Student: A phenylalanine sits on a helix at this site on GTP pyrophosphokinase, with a 79-residue minibinder against it.

The target is: MRDLKKIVFAKFKGKVDRGGSPYIGHLHRVANYAEKIVKGSYLTGFLHDVLEDTDLTADDLYLYGVSNSVINRVSVLTRADGVGYKSYIKKIKKYAKTNNDRIILAVKIADLNDNLNVSRLKVLQSDDFSRLKKYMEARQSLLDTLNFLNSIDEKKMKRD

The starting binder is: SKPRVDLSDPEIRRIYSDLLELIRKQFQKSSDPEFRQALRTILAKFKRAAEESLAAVPPGSAPAEAIRRLIAQIESLQQ

In silico complex, binder last:
Amino acid sequence: MRDLKKIVFAKFKGKVDRGGSPYIGHLHRVANYAEKIVKGSYLTGFLHDVLEDTDLTADDLYLYGVSNSVINRVSVLTRADGVGYKSYIKKIKKYAKTNNDRIILAVKIADLNDNLNVSRLKVLQSDDFSRLKKYMEARQSLLDTLNFLNSIDEKKMKRD
Amino acid sequence: SKPRVDLSDPEIRRIYSDLLELIRKQFQKSSDPEFRQALRTILAKFKRAAEESLAAVPPGSAPAEAIRRLIAQIESLQQ
């Protein structure tokens, strides 16, 4: 795992977010936000953009000691070329429901929370509004799914 | 120079209004302090953009009145 962090830092060196800040900060913030939402989310959150934004592969992650469950989540969190944003969000929700996987939801919610933090943008433009609307709608849809899964788990605990 | 956000355009006002209603609902639903702070930052930047757009339209015009209503909506959410 120490080697993995060094490699991820190297792959994101010089990359910046929309506000011009180092992109690695986004990865750390998402990992921390996701962990607060669902315990165990940190590594999935840290790696969530690795397959999208670097030349690292799922096989590379496996060889660095990343579990198959984390690799599978990161793969689902990676939007394939030509897949519409609504379809992408729907795939994440389906994966979460099928596998009772609250971690993938926590990571995408955390990613959207960080992208909704416009304090790092100097000025808003008209295309920012459409993007923020899209992000808020997706965030709420994912949160509704997380609340549904939490309610199912709570009912199971009460019966047990 | 260029307006960053042109609220004299009714389509842009519609997107803006939709976002403000979503923000209102999110404040009602979420107790997450980091997310609530992100919403406050969005509102502050929206208010600034609306004030800049208001300054770029004739006083007393129909667009000016529509923009003033959006600013009042933002201020209500900032309470």

How do they meet?

Tutor: That residue is target F129. Binder helix 1 runs along it and on past target K133 and M136, while helix 2 reaches the target loop around V118. All structures and binding changes here are computed, not measured. Each trial makes one swap in the template, meaning the best design so far.

Student: Binder L19, in helix 1, rests against target F129, L132, K133 and M136. Does L19W retain, exceed or fall short of the template's binding?

Tutor: It falls short, in the prediction. Tryptophan keeps those neighbours and hydrogen-bonds to the F129 backbone, but binder F46 loses target L132. The large ring probably crowds the interface.

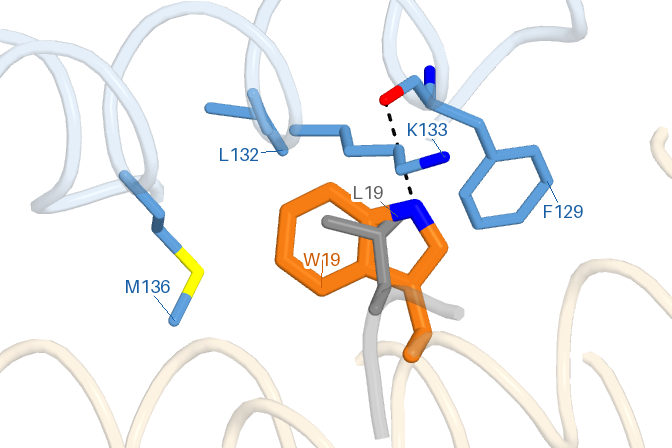
L19W with target F129, L132, K133 and M136, showing the old side chain in gray, the new in orange and target residues in blue. These views use one predicted model apiece and draw its polar contacts as dashes; the description keeps to bonds found in a majority of the models.

Student: Binder Y16, also in helix 1, touches target F129. Is Y16H harmful or helpful?

Tutor: Neither, by prediction. Histidine still meets F129, and nearby contacts shuffle. One polar ring seems to serve about as well as another.

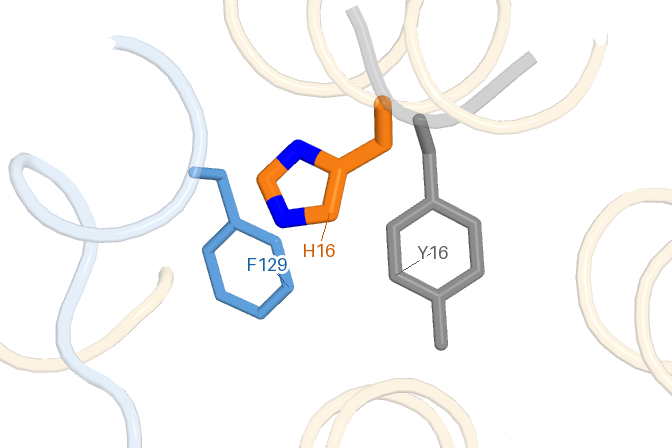
Y16H beside target F129.

Student: Binder loop residue V5 lies against target Q125 and F129. How does V5L affect binding strength?

Tutor: Predicted strength is essentially unaffected. Leucine keeps F129 and gives up Q125. Binder P3 gains a backbone hydrogen bond to target S126 while binder I12 and I15 leave F129, so gains and losses may cancel.

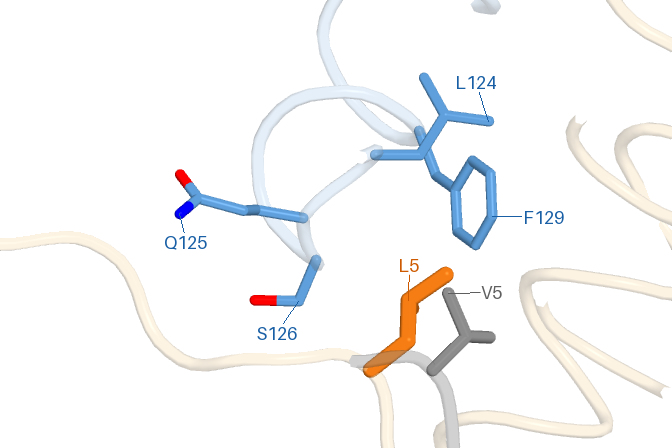
V5L with target L124, Q125, S126 and F129.

Student: In helix 2, binder F35 leans on target R139. How does F35D compare with the template?

Tutor: It is predicted to fall far short. The binder cannot be placed reliably, so there are no new contacts to read. A short, charged aspartate presumably cannot replace the ring's packing surface.

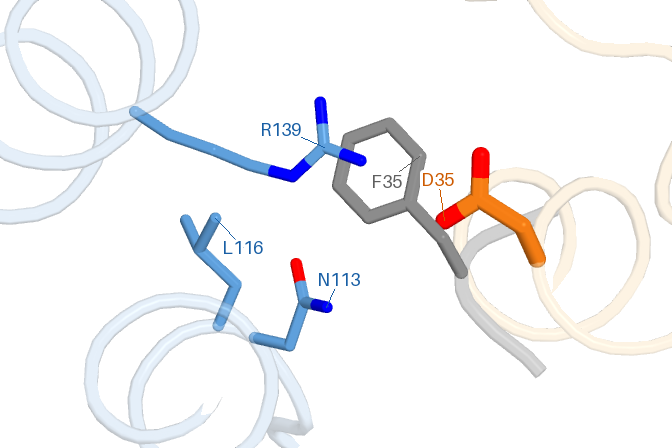
F35D, laid onto the earlier design's pose, with target N113, L116 and R139.

Student: Binder K2, in a loop, only grazes target Q125. Does K2H hurt or help?

Tutor: Neither, as modelled. Histidine lies against Q125 and hydrogen-bonds to it, but a bond near the chain's end may be worth little when water can supply the same thing.

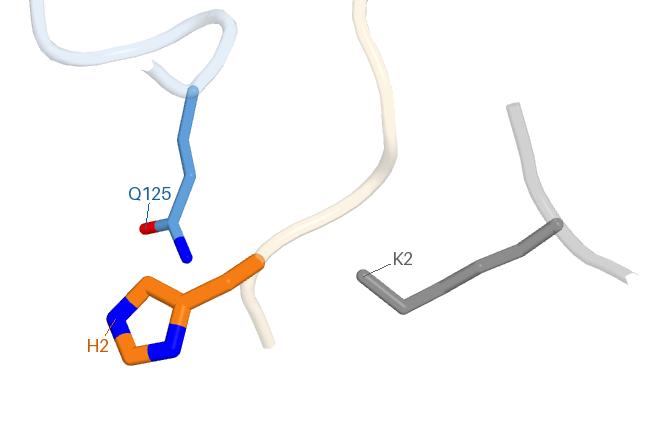
K2H beside target Q125, with the old binder laid onto the new pose.

Student: Binder I42, in helix 2, contacts target V118. What is the impact of I42T?

Tutor: Predicted binding drops sharply, and no trustworthy bound arrangement emerges. Threonine is branched like isoleucine but smaller and polar, so it likely fits this greasy patch poorly.

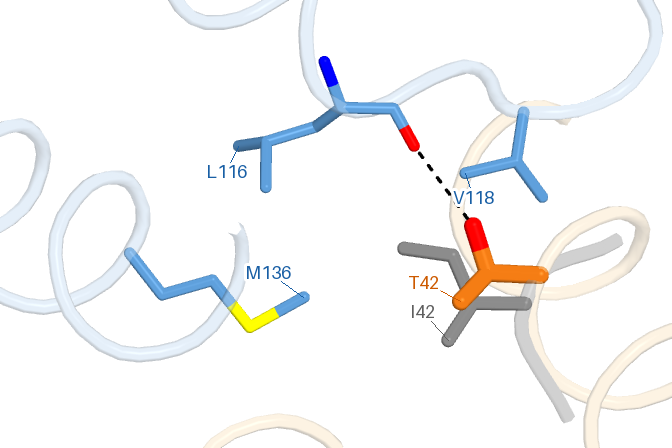
I42T with target L116, V118 and M136.

Student: Binder D18, in helix 1, sits against target K133. Does D18L match, beat or trail the template?

Tutor: It trails by a wide margin in the prediction, with its placement uncertain. Losing a negative charge beside the lysine may matter, though the original contact alone doesn't explain so large a drop.

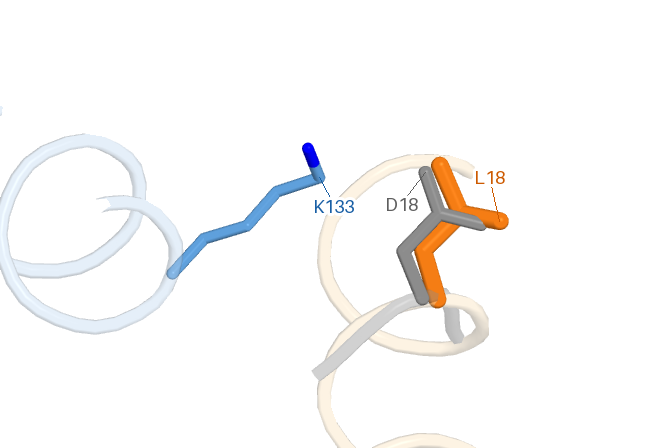
D18L beside target K133.

Student: Back to binder Y16, against target F129. Is Y16L harmful or helpful?

Tutor: Very helpful, by prediction, and it becomes the template. Leucine still contacts F129. The binder's opening loop gains a salt bridge from K2 to target D127, and its P3 and V5 pair backbone to backbone with target S126 and L124. A compact, nonpolar side chain may fit better than either polar ring, letting that loop settle.

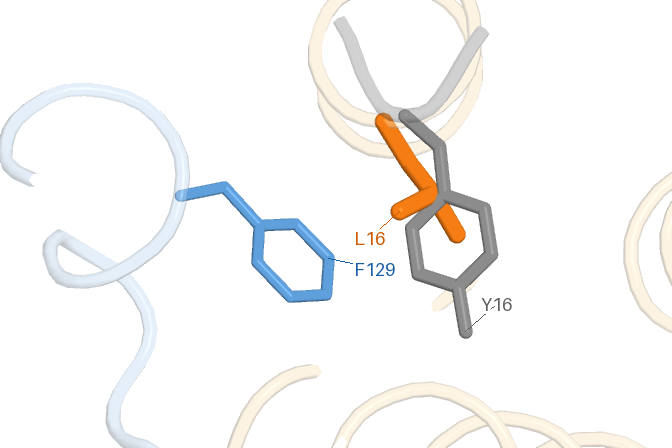
Y16L beside target F129.

Student: Binder A38, in helix 2, hardly reaches target L116. What does A38L do to binding strength?

Tutor: Computed strength increases, so L38 joins L16 in the template. Leucine reaches target L116 and N117, plausibly filling space that alanine leaves empty. The binder's opening loop also shifts, losing the K2 salt bridge and bonding to target S126 through R4 and D6 instead of P3.

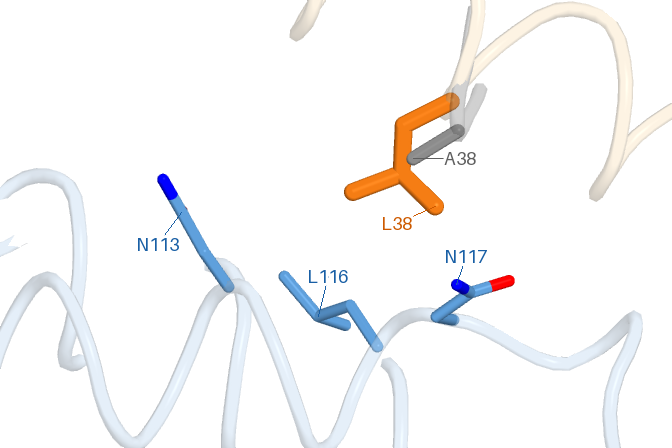
A38L with target N113, L116 and N117.

Student: In this template, binder L22 on helix 1 touches target E137. Where does L22E stand by comparison?

Tutor: It retains about the same predicted binding. Glutamate lies along target K133 and M136, close to the like charge of E137. The new packing and the nearby lysine may offset that repulsion.

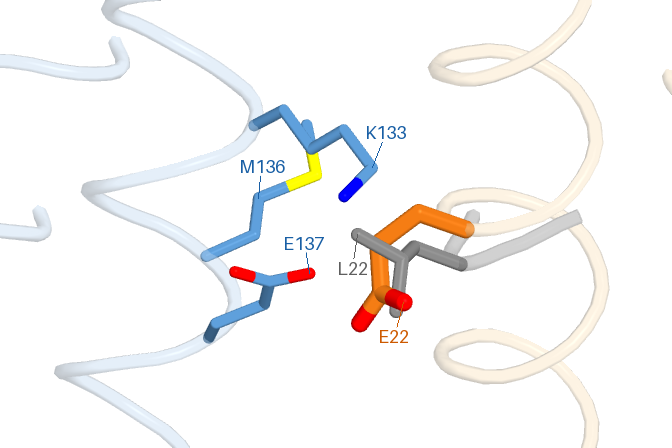
L22E with target K133, M136 and E137.

Student: Binder loop residue D32 hydrogen-bonds to target Y33. Does D32T hurt or help?

Tutor: Neither, the prediction suggests. Threonine loses the bond and merely brushes Y33, so this outlying contact probably contributes little.

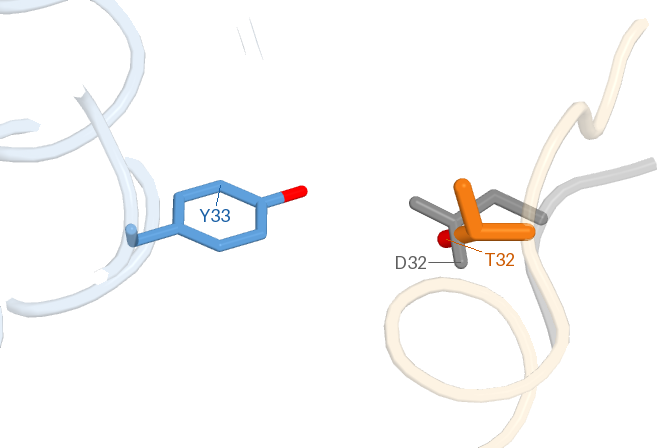
D32T beside target Y33.

Student: Binder F35 still rests on target R139. What is the impact of F35E?

Tutor: Modelled binding weakens. Glutamate lies against R139 and forms a salt bridge with it, while binder Q26 loses its hydrogen bond to target Q140. Being longer, glutamate may preserve more packing than aspartate, but neither acid seems to replace the ring.

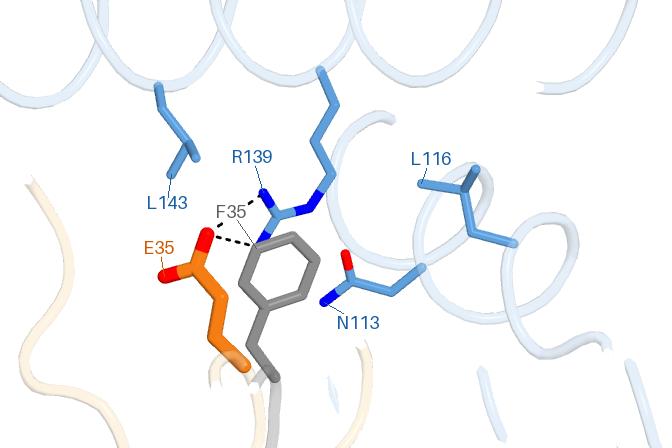
F35E with target N113, L116, R139 and L143.

Student: Binder K45, in helix 2, lies across target V118 and L124 and hydrogen-bonds to the backbone of target L121. Does K45R retain, exceed or fall short of the template's binding?

Tutor: It is expected to retain it. Arginine keeps those contacts and adds bonds to the backbone of target V118 and K122, while binder T41 loses target S119. Either long, positive side chain seems to suit this loop.

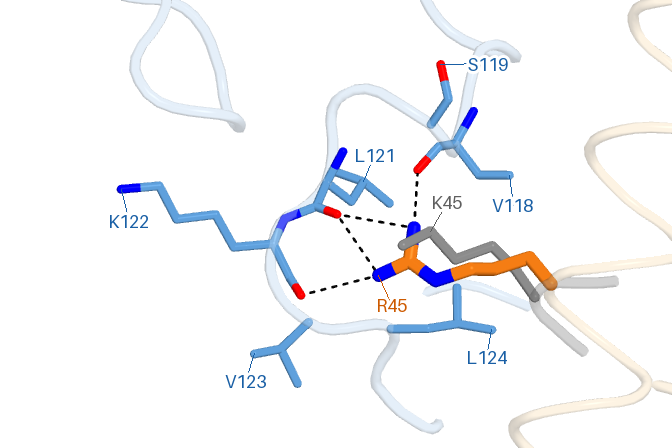
K45R with target V118, S119, L121, K122, V123 and L124.

Student: Binder I15, in helix 1, touches target F129. Is I15L harmful or helpful?

Tutor: Neither, as computed. Leucine keeps that contact, and the binder's opening loop trades some backbone bonds for others. Similar size and greasiness likely make the two interchangeable here.

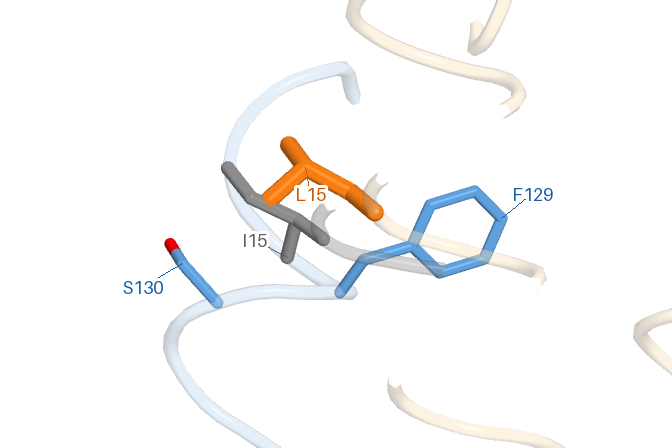
I15L with target F129 and S130.

Student: Binder L38 sits against target L116 and N117. How does L38F affect binding strength?

Tutor: Predicted strength decreases. The ring keeps N117 but meets target N113 in place of L116. Alanine seems too small for this spot and phenylalanine too bulky or rigid.

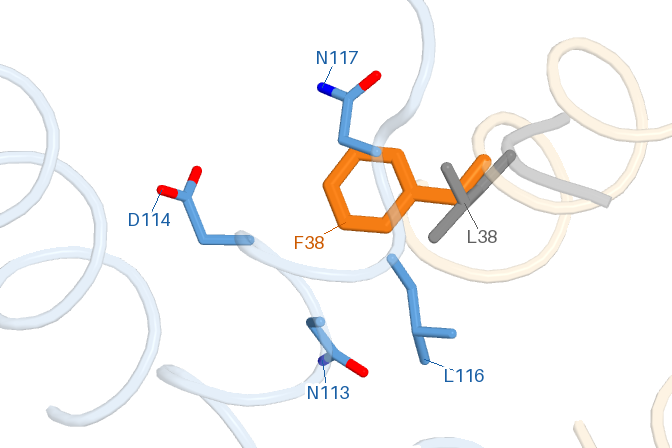
L38F with target N113, D114, L116 and N117.

Student: Binder F46, in helix 2, contacts target L124, F129 and L132. Does F46A match, beat or trail the template?

Tutor: It beats it in the prediction, and the swap is kept. Alanine only skims L124 and F129, but binder L39, T41 and I42 gain contact with target M136, V118 and L132, respectively. Removing the ring may let helix 2 seat more closely.

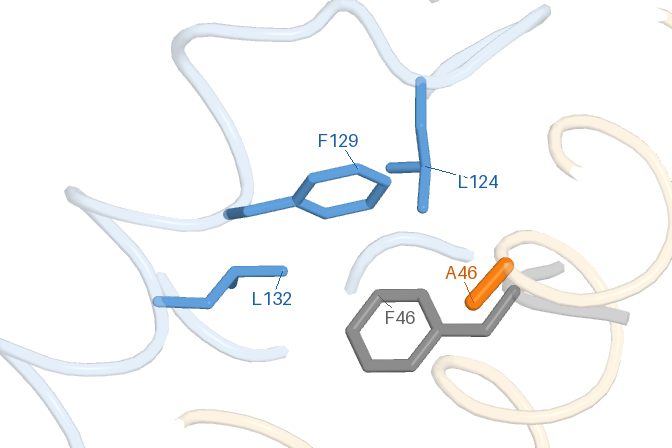
F46A with target L124, F129 and L132.

Student: Which design comes out best overall?

Tutor: The one carrying Y16L, A38L and F46A. Its interface is confidently modelled, and its predicted binding is far better than that of the start.

Its sequence is: SKPRVDLSDPEIRRILSDLLELIRKQFQKSSDPEFRQLLRTILAKAKRAAEESLAAVPPGSAPAEAIRRLIAQIESLQQ

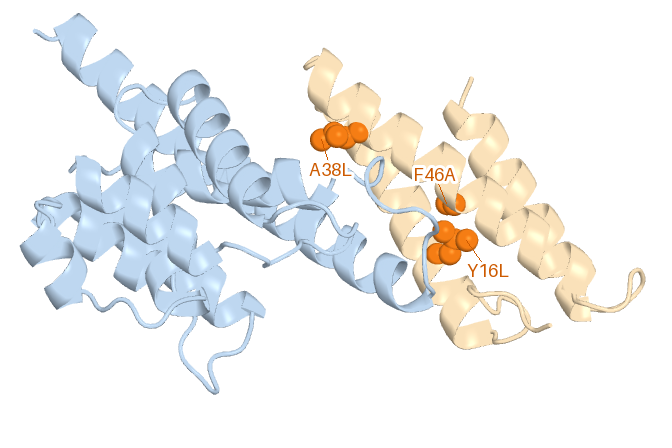
The whole final complex, with the target in pale blue, the binder in pale orange and the side chains changed by Y16L, A38L and F46A as orange spheres.

Student: So what does this target want from a binder?

Tutor: The predictions favor a nonpolar face with carefully sized side chains. Binder V5, I12, I15, L16 and L19 surround target F129, and binder L19, I23 and L39 cover target M136. Leucine is preferred to tyrosine or histidine at binder position 16. On helix 2, they favor phenylalanine at 35 against target R139, leucine at 38 near target N117, isoleucine at 42 against target V118 and L132, and a small alanine at 46.

Among charged residues, they favor keeping binder D18 beside target K133, and lysine or arginine at binder position 45 to reach the target loop's backbone. They disfavor large rings at binder positions 19, 38 and 46, acids at 35, threonine at 42 and leucine at 18. An added hydrogen bond or salt bridge is no assurance of better predicted binding here, and a close nonpolar fit appears to matter more.